An antibody Fv against the ribonuclease VapC

VapC is a bacterial ribonuclease, the toxin of VapBC toxin–antitoxin systems. The site studied here combined a helical surface with aspartate-rich loops.

Target sequence: MPSILVDTGPLYAMADQDDDWHARVVGFLKRSQAELIVSIAVLPEAAYLLATHLGLEAEQKLIHSFVNGEMTLEHLTLQDLQRTLELLNRYAAARIGFVDAAVVATAERLRISRILTTDRRDFSLIRPRHCKAFELLP

Starting Fv: VH: QVQLVQSGAEVKKPGASVKVSCKASGYTSTSLSANWMRQAPGQGLEWMGWIIDFFNGITYADKFQGRVTFTLDTSISTAYMELSRLRSDDTAVYYCARSRPLLRGLPYWGQGTLVTVSS VL: DVVMTQSPLSLPVTLGQPASISCRSSQSLIFYRGKNFLHWYLQKPGQSPQLLIYLASNRASGVPDRFSGSGSGTDFTLKISRVEAEDVGVYYCMQALFLPFTFGQGTKLEIK

Modelled complex:
Amino acid sequence: MPSILVDTGPLYAMADQDDDWHARVVGFLKRSQAELIVSIAVLPEAAYLLATHLGLEAEQKLIHSFVNGEMTLEHLTLQDLQRTLELLNRYAAARIGFVDAAVVATAERLRISRILTTDRRDFSLIRPRHCKAFELLP
Amino acid sequence: QVQLVQSGAEVKKPGASVKVSCKASGYTSTSLSANWMRQAPGQGLEWMGWIIDFFNGITYADKFQGRVTFTLDTSISTAYMELSRLRSDDTAVYYCARSRPLLRGLPYWGQGTLVTVSS
Amino acid sequence: DVVMTQSPLSLPVTLGQPASISCRSSQSLIFYRGKNFLHWYLQKPGQSPQLLIYLASNRASGVPDRFSGSGSGTDFTLKISRVEAEDVGVYYCMQALFLPFTFGQGTKLEIK
């Protein structure tokens, strides 16, 4: 079963029915059987946006999805952080962020080529080591 | 067509309460939400808080905590804002707007409700 | 609270000429993926505010391309390439990253 790395945007969009991405993200997830993996680097971003814009129950629901096993939380290794530094240096002119680089490093380690994101620009700029390009979903 | 229609102007005495309604129409979403703002005469906009149906989410700006109450009646697609213990400096136009906080801001606003507080 | 400071507060402009409005935030508005949680609104005389620009640089639906937003972090700019009579009103920036959400003081654009 091919795994998908889930970015901050879709985690917010799943919860906000008024978000432009809501229908596309929910529709994709209904059709998909893939394991959903979320980097620990993404979780604080998603939790903050949910709490700030949708309230504490939305944040709690996100946390419950990991506790209940609906999504898998993936930690960062020291190897991931070393790769993150390399990516930040390589893409310094593009000004990619720590979280973008950490997600890419995690994808390379886990050999995941599929990313669920609402931010196609950043992930389309980065050339991963393990595949020709990321498949950006939905 | 998405519309937010607010209740009419009100004149109140200090110490009273006011309840402003905001009826939504033309939305495809089943969830109801509202941000509330006010604008005193000749002044800028001030955010008062928001309410969201789906998560029972309510947030009040600290300045209004304890005096403002937001409610929803989803059966008639209507949001309410009630402000109590009114003071003369609560004289303002009160606006509702639909929340799209992450990607799109507040694209839909009601027409405004003037609340005048005078002795 | 995050303080949003606009300049100028009054902006008389000759019809057809460019206009520029500055907005400064007391804290950086960048959060995830380089996005700036800063929106611009126009309140025309006697009307409700309307959204012009979201996330610093994206035009809202139906907004003419003579409006553009730029900037990042703490410093943001709204530009109108050629001011038209319908552009008269008060322009507000709003930050939507930190509770409570806050607006700038407003910039009143007038045709001189």
């Amino acid at each position: 079963m091919p795994s998908i790395l889930v970015d901050t945007g879709p985690l917010y969009a799943m919860a906000d029915q008024d978000d432009d991405w809501h229908a596309r993200v929910v529709g994709f997830l209904k059709r998909s059987q893939a394991e959903l993996i979320v980097s620990i680097a993404v979780l604080p971003e998603a939790a903050y946006l949910l709490a700030t814009h949708l309230g504490l129950e939305a944040e709690q629901k996100l946390i419950h999805s990991f506790v209940n096993g609906e999504m898998t939380l993936e930690h960062l290794t020291l190897q991931d952080l070393q790769r993150t530094l390399e990516l930040l240096n390589r893409y310094a002119a593009a000004r990619i962020g720590f979280v973008d680089a950490a997600v890419v490093a995690t994808a390379e380690r886990l050999r995941i080529s599929r990313i669920l994101t609402t931010d196609r620009r950043d992930f389309s700029l980065i050339r991963p080591r393990h595949c020709k390009a990321f498949e950006l979903l939905p | 067509q998405v519309q937010l229609v607010q209740s009419g102007a009100e004149v109140k005495k200090p110490g009273a309460s006011v309840k402003v309604s905001c009826k939504a129409s033309g939305y495809t979403s089943t969830s109801l939400s509202a941000n509330w703002m006010r604008q005193a005469p000749g002044q800028g906009l001030e955010w008062m808080g928001w309410i969201i149906d789906f998560f029972n989410g309510i947030t009040y700006a600290d300045k209004f905590q304890g005096r403002v109450t937001f409610t929803l009646d989803t059966s008639i697609s209507t949001a309410y804002m009630e402000l109590s213990r009114l003071r003369s400096d609560d004289t303002a136009v009160y606006y509702c707007a639909r929340s799209r906080p992450l990607l799109r801001g507040l694209p839909y606003w009601g027409q405004g409700t003037l609340v005048t507080v005078s002795s | 609270d995050v303080v949003m400071t606009q300049s100028p507060l009054s902006l008389p402009v000759t019809l057809g000429q460019p206009a520029s409005i500055s907005c400064r935030s007391s804290q950086s508005l960048i959060f995830y993926r380089g996005k700036n949680f800063l929106h611009w609104y126009l309140q025309k005389p006697g009307q409700s505010p309307q959204l012009l620009i979201y996330l610093a640089s994206n035009r809202a639906s139906g907004v003419p391309d003579r409006f553009s937003g730029s900037g990042s972090g703490t410093d943001f700019t709204l530009k109108i390439s050629r001011v038209e009579a319908e552009d008269v009103g008060v322009y507000y920036c709003m930050q939507a990253l930190f509770l409570p959400f806050t607006f700038g003081q407003g910039t009143k654009l007038e045709i001189k």

All structures and binding effects were computed, and experiments might show otherwise. Numbering is sequential along each chain, not by an antibody scheme. Antibody residues are marked heavy-chain or light-chain; unmarked residues belong to VapC.

1. The first design carried light-chain R33K, replacing an arginine that formed salt bridges with D7, E45 and D100. The predicted effect on binding was favorable, and it displaced the starting Fv as the current lead. Lysine kept the bridges to D7 and D100, lost E45 and lay against D119. A compact charged group may have suited this acidic cluster better.

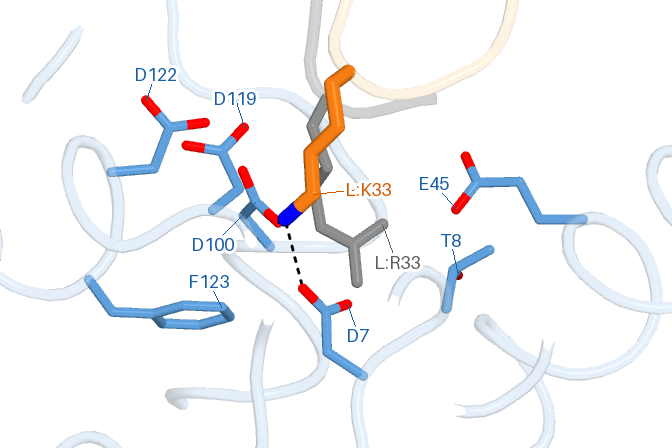
Light-chain R33K near D7, E45, D100 and D119, with the old side chain gray, the new one orange and VapC residues blue. Here and below, any dashes link polar atoms that lie close in one sampled model; a bond that most other predictions lack is treated as absent in the text.

2. Heavy-chain F55R and N56K replaced a phenylalanine resting on A15, L54, E57, A58 and K61, and an asparagine hydrogen-bonded to E57. Computed binding fell relative to the current lead. Arginine bonded to the A15 backbone but approached K61, while lysine only grazed E57. Charge repulsion and lost packing against L54 were plausible causes.

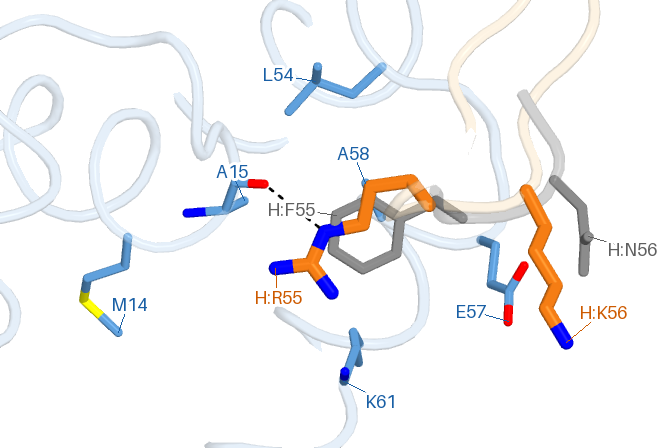
Heavy-chain F55R and N56K near A15, L54, E57 and K61.

3. Heavy-chain F54Q and L102P replaced a ring lying against D16 and L54 and a leucine touching H53. The pair was predicted to make a better binder and was carried forward. Glutamine hydrogen-bonded to the Q17 backbone, and proline met D16, D18 and D19. Either could have improved the fit to this polar loop.

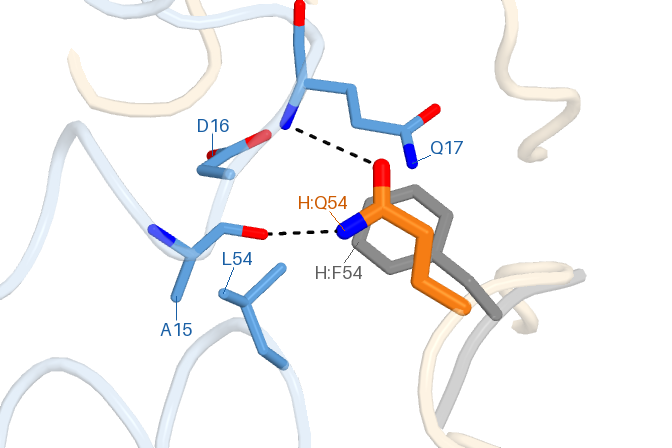
Heavy-chain F54Q near D16, Q17 and L54.

4. Heavy-chain F55L altered the ring on the patch around A15 and L54, and light-chain F101P the ring against T52 and H53. This design was expected to bind far worse than the current lead. Leucine retained only L54 and A58, proline made no lasting contact, and heavy-chain W50 lost its hydrogen bond to the T52 backbone. The smaller residues probably left the helical surface poorly covered.

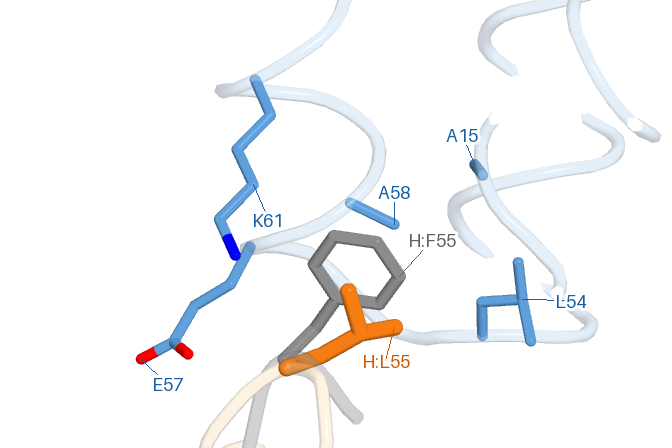
Heavy-chain F55L near A15, L54, E57 and A58.

5. Heavy-chain Q54L removed the amide bonded to the Q17 backbone. Its modelled effect on binding was unfavorable, so glutamine stayed. Leucine merely brushed A15, D16, Q17 and L54, and light-chain K35 lost its salt bridge to D119. The branched side chain seemed unable to settle against Q17.

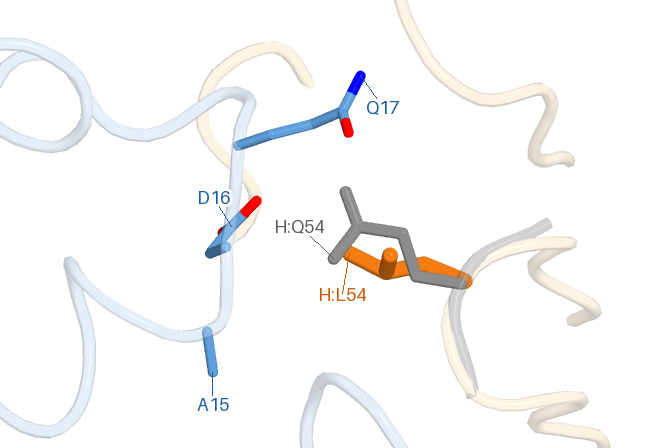
Heavy-chain Q54L near A15, D16 and Q17.

6. Light-chain A96T replaced an alanine that scarcely reached H53 in the current lead. Predicted binding rose, and the substitution was kept. A backbone hydrogen bond to H53 formed. Alanine had made such a bond in the starting Fv, so threonine perhaps steadied a loop geometry already available.

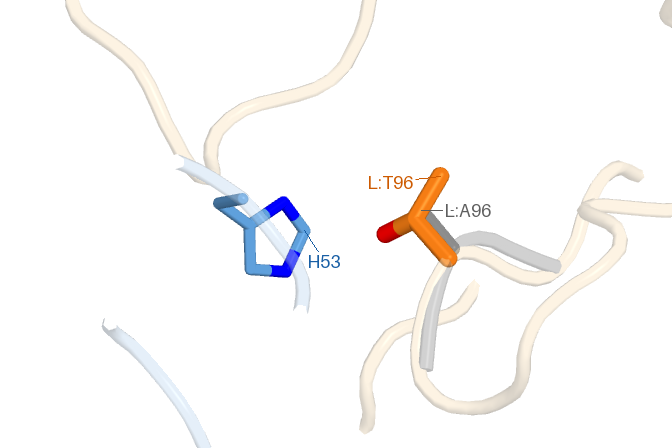
Light-chain A96T beside H53.

7. Heavy-chain N56Q lengthened the side chain bonded to E57, while light-chain K33N removed the charge paired with D7 and D100. Against the current lead, this was predicted to be a far poorer binder. The Fv could not be placed reliably, leaving no contacts to interpret. Lost charge pairing was a reasonable but unisolated explanation.

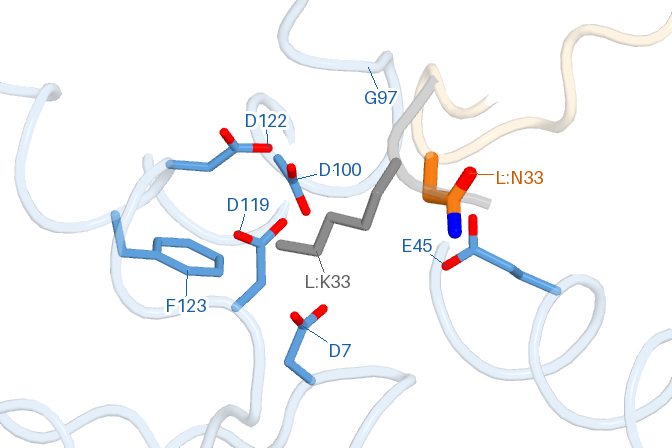
Light-chain K33N near D7, E45, D100 and D119.

8. Heavy-chain F55Y added a hydroxyl to the ring spanning A15, L54 and K61, and light-chain F37T removed a ring touching L49. The Fv bearing both was modelled as holding VapC far less well than the current lead. Tyrosine bonded to the A15 backbone and kept its packing except at K61, while threonine had no stable partner. Uncovering L49 may have mattered, although tyrosine could have contributed.

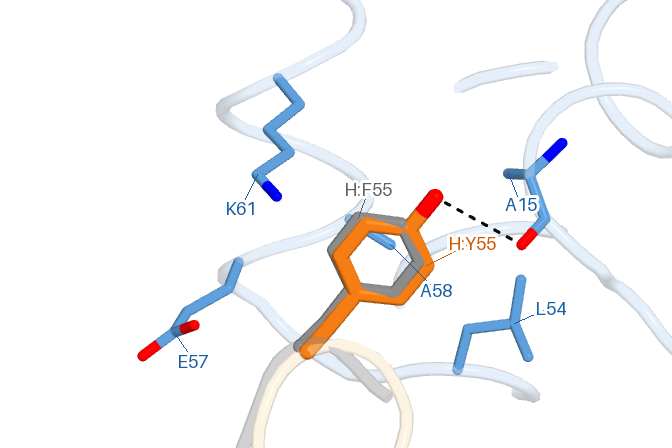
Heavy-chain F55Y near A15, L54, A58 and K61.

9. Light-chain F37H and F101L changed the ring against L49 and the ring against T52 and H53. The computed effect on binding was strongly unfavorable, and neither was kept. Histidine only skimmed L49, leucine made no persistent contact, and heavy-chain W50 again lost its bond to T52. This surface appeared to need large nonpolar partners.

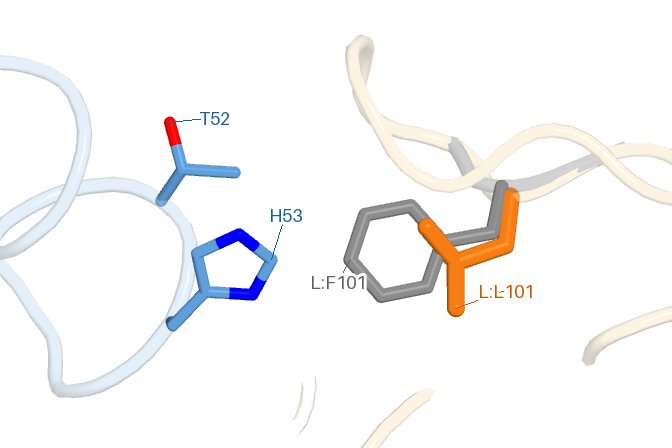
Light-chain F101L near T52 and H53.

10. Heavy-chain Q54F and P102L restored the starting residues, replacing the glutamine bonded to Q17 and the proline against D16, D18 and D19. Predicted binding dropped far below that of the current lead. Phenylalanine touched D16, Q17 and L54 without a hydrogen bond, while leucine met Y12 and made a backbone hydrogen bond to D19. As in design 3, glutamine with proline seemed the better fit, but their contributions remained unseparated.

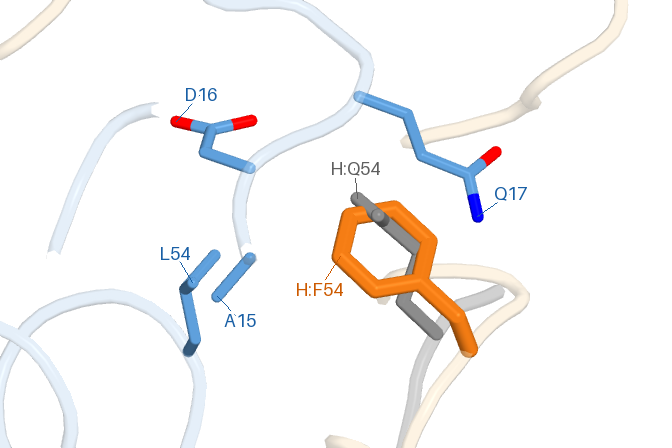
Heavy-chain Q54F near D16, Q17 and L54.

11. Heavy-chain Q54M exchanged the amide bonded to Q17 for a thioether. Binding was predicted to be about unchanged, and the current lead stood. Methionine lay against D16 and Q17, while heavy-chain R98 lost its salt bridge to D18. Taken with the leucine result, this suggested that a flexible, unbranched reach toward Q17 mattered more than the hydrogen bond.

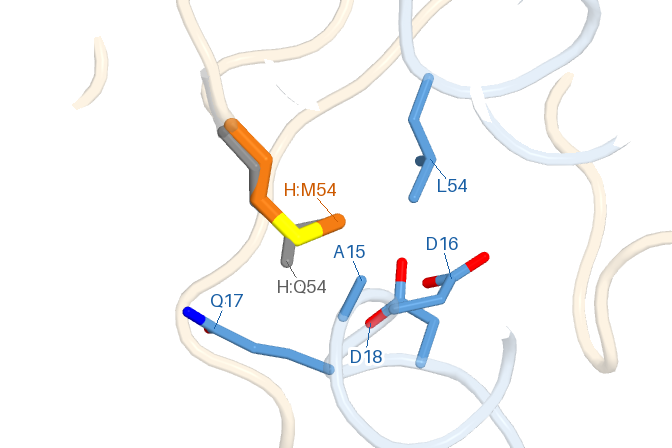
Heavy-chain Q54M near D16, Q17 and D18.

12. Heavy-chain G57I replaced a glycine at the edge of L54, and light-chain F37I the ring on L49. This design was expected to bind much more weakly than the current lead. No dependable arrangement of the complex emerged, so contacts could not explain the result. Branched bulk may have distorted either loop.

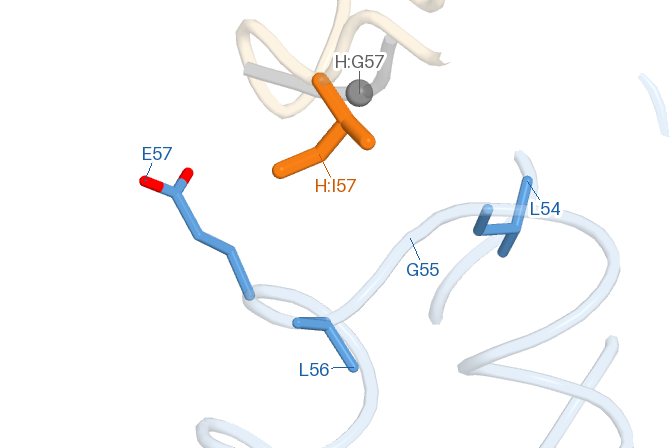
Heavy-chain G57I near L54, G55, L56 and E57.

13. Heavy-chain F55K alone replaced the ring covering A15, L54, E57, A58 and K61. Its predicted effect on binding was strongly unfavorable, and phenylalanine stayed. Lysine found no consistent partner, and the hydrogen bonds from heavy-chain S29 to D18 and heavy-chain Q54 to Q17 disappeared. The ring probably anchored this region in a way a flexible cation could not.

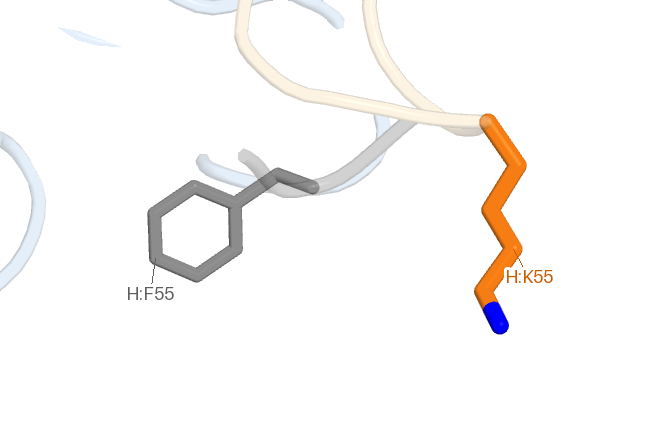
Heavy-chain F55K, with the old binder laid onto the new pose and no VapC residue close enough to draw.

14. Heavy-chain I52N and P101G replaced an isoleucine against L54 and a proline against D20. Computed binding went up, and this design became the current lead. Asparagine hydrogen-bonded to the L54 backbone, while glycine made only glancing contacts. Heavy-chain S33 gained a hydrogen bond to D18 and heavy-chain R100 a salt bridge to D20, although heavy-chain N56 left E57. The bond to L54, a more pliable loop, or both could have been responsible.

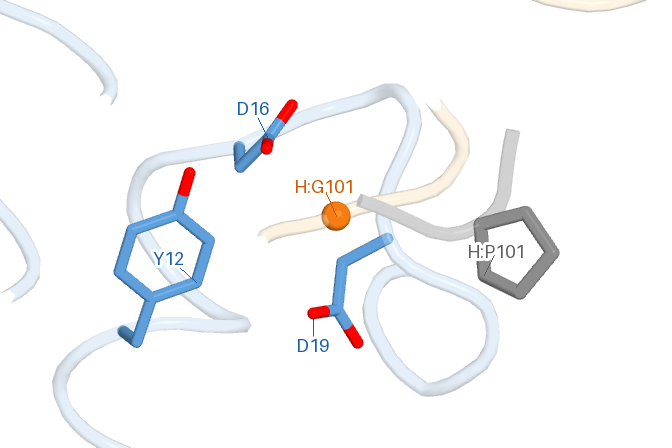
Heavy-chain P101G near Y12, D16 and D19, with the old binder laid onto the new pose.

15. Heavy-chain G101R replaced the glycine lying loosely by Y12, D16, D18 and D19, and light-chain L97Y a leucine packed and backbone-bonded to Y48. Against the current lead, the pair was predicted to give a far poorer binder. Arginine formed a salt bridge with D19 and tyrosine preserved the Y48 contacts, but heavy-chain S33 lost D18, heavy-chain W50 lost G55 and heavy-chain P102 lost Y12. Added bulk at either position may have displaced these residues.

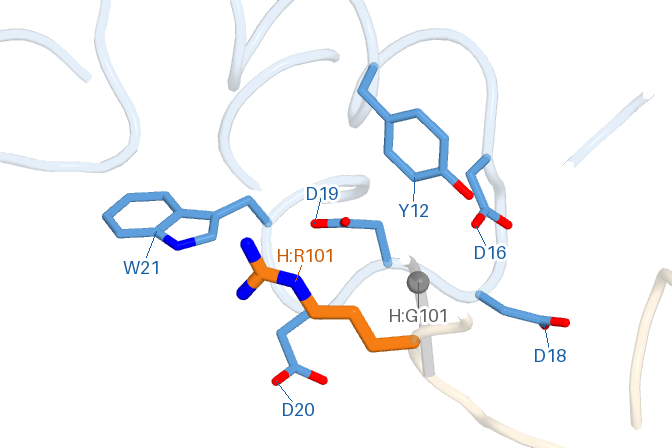
Heavy-chain G101R near Y12, D18, D19 and D20.

16. Heavy-chain R98K changed an arginine paired with D18. The Fv bearing it was expected to bind about as well as the current lead, and arginine was retained. Lysine made the same salt bridge, suggesting that charge mattered more here than shape.

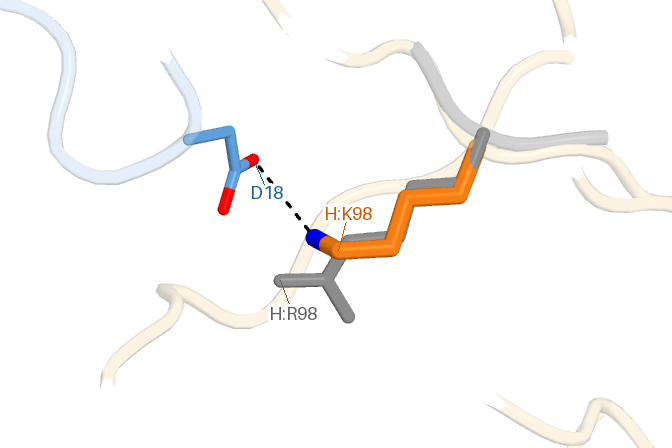
Heavy-chain R98K beside D18.

Design 14 was the best overall, with a confidently modelled interface and far better predicted binding than the start. It carried heavy-chain I52N, F54Q, P101G and L102P, and light-chain R33K and A96T.

Final Fv: VH: QVQLVQSGAEVKKPGASVKVSCKASGYTSTSLSANWMRQAPGQGLEWMGWINDQFNGITYADKFQGRVTFTLDTSISTAYMELSRLRSDDTAVYYCARSRGPLRGLPYWGQGTLVTVSS VL: DVVMTQSPLSLPVTLGQPASISCRSSQSLIFYKGKNFLHWYLQKPGQSPQLLIYLASNRASGVPDRFSGSGSGTDFTLKISRVEAEDVGVYYCMQTLFLPFTFGQGTKLEIK

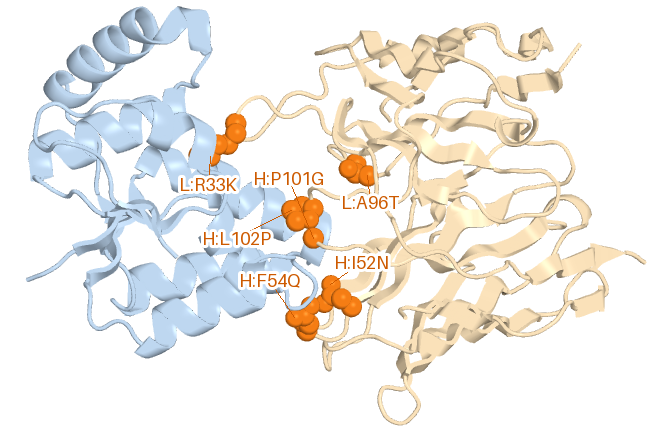
The final complex, with VapC pale blue, the Fv pale orange and side chains that differ from the start as orange spheres.

The predictions favored aromatic cover for the helical surface: heavy-chain F55 on the patch around A15 and L54, light-chain F37 on L49, and light-chain F101 on T52 and H53, alongside the unvaried heavy-chain W50. Of these, only heavy-chain F55 was tested alone. At the aspartates they favored cations, with light-chain K33 facing D7 and D100, and either arginine or lysine at heavy-chain 98 facing D18.

They also favored unbranched glutamine or methionine at heavy-chain 54 and threonine at light-chain 96, while heavy-chain N52, G101 and P102 were supported only by paired substitutions. They argued against leucine at heavy-chain 54, lysine at heavy-chain 55, and combinations that replaced those phenylalanines, neutralized light-chain 33, or enlarged heavy-chain 101 and light-chain 97 together.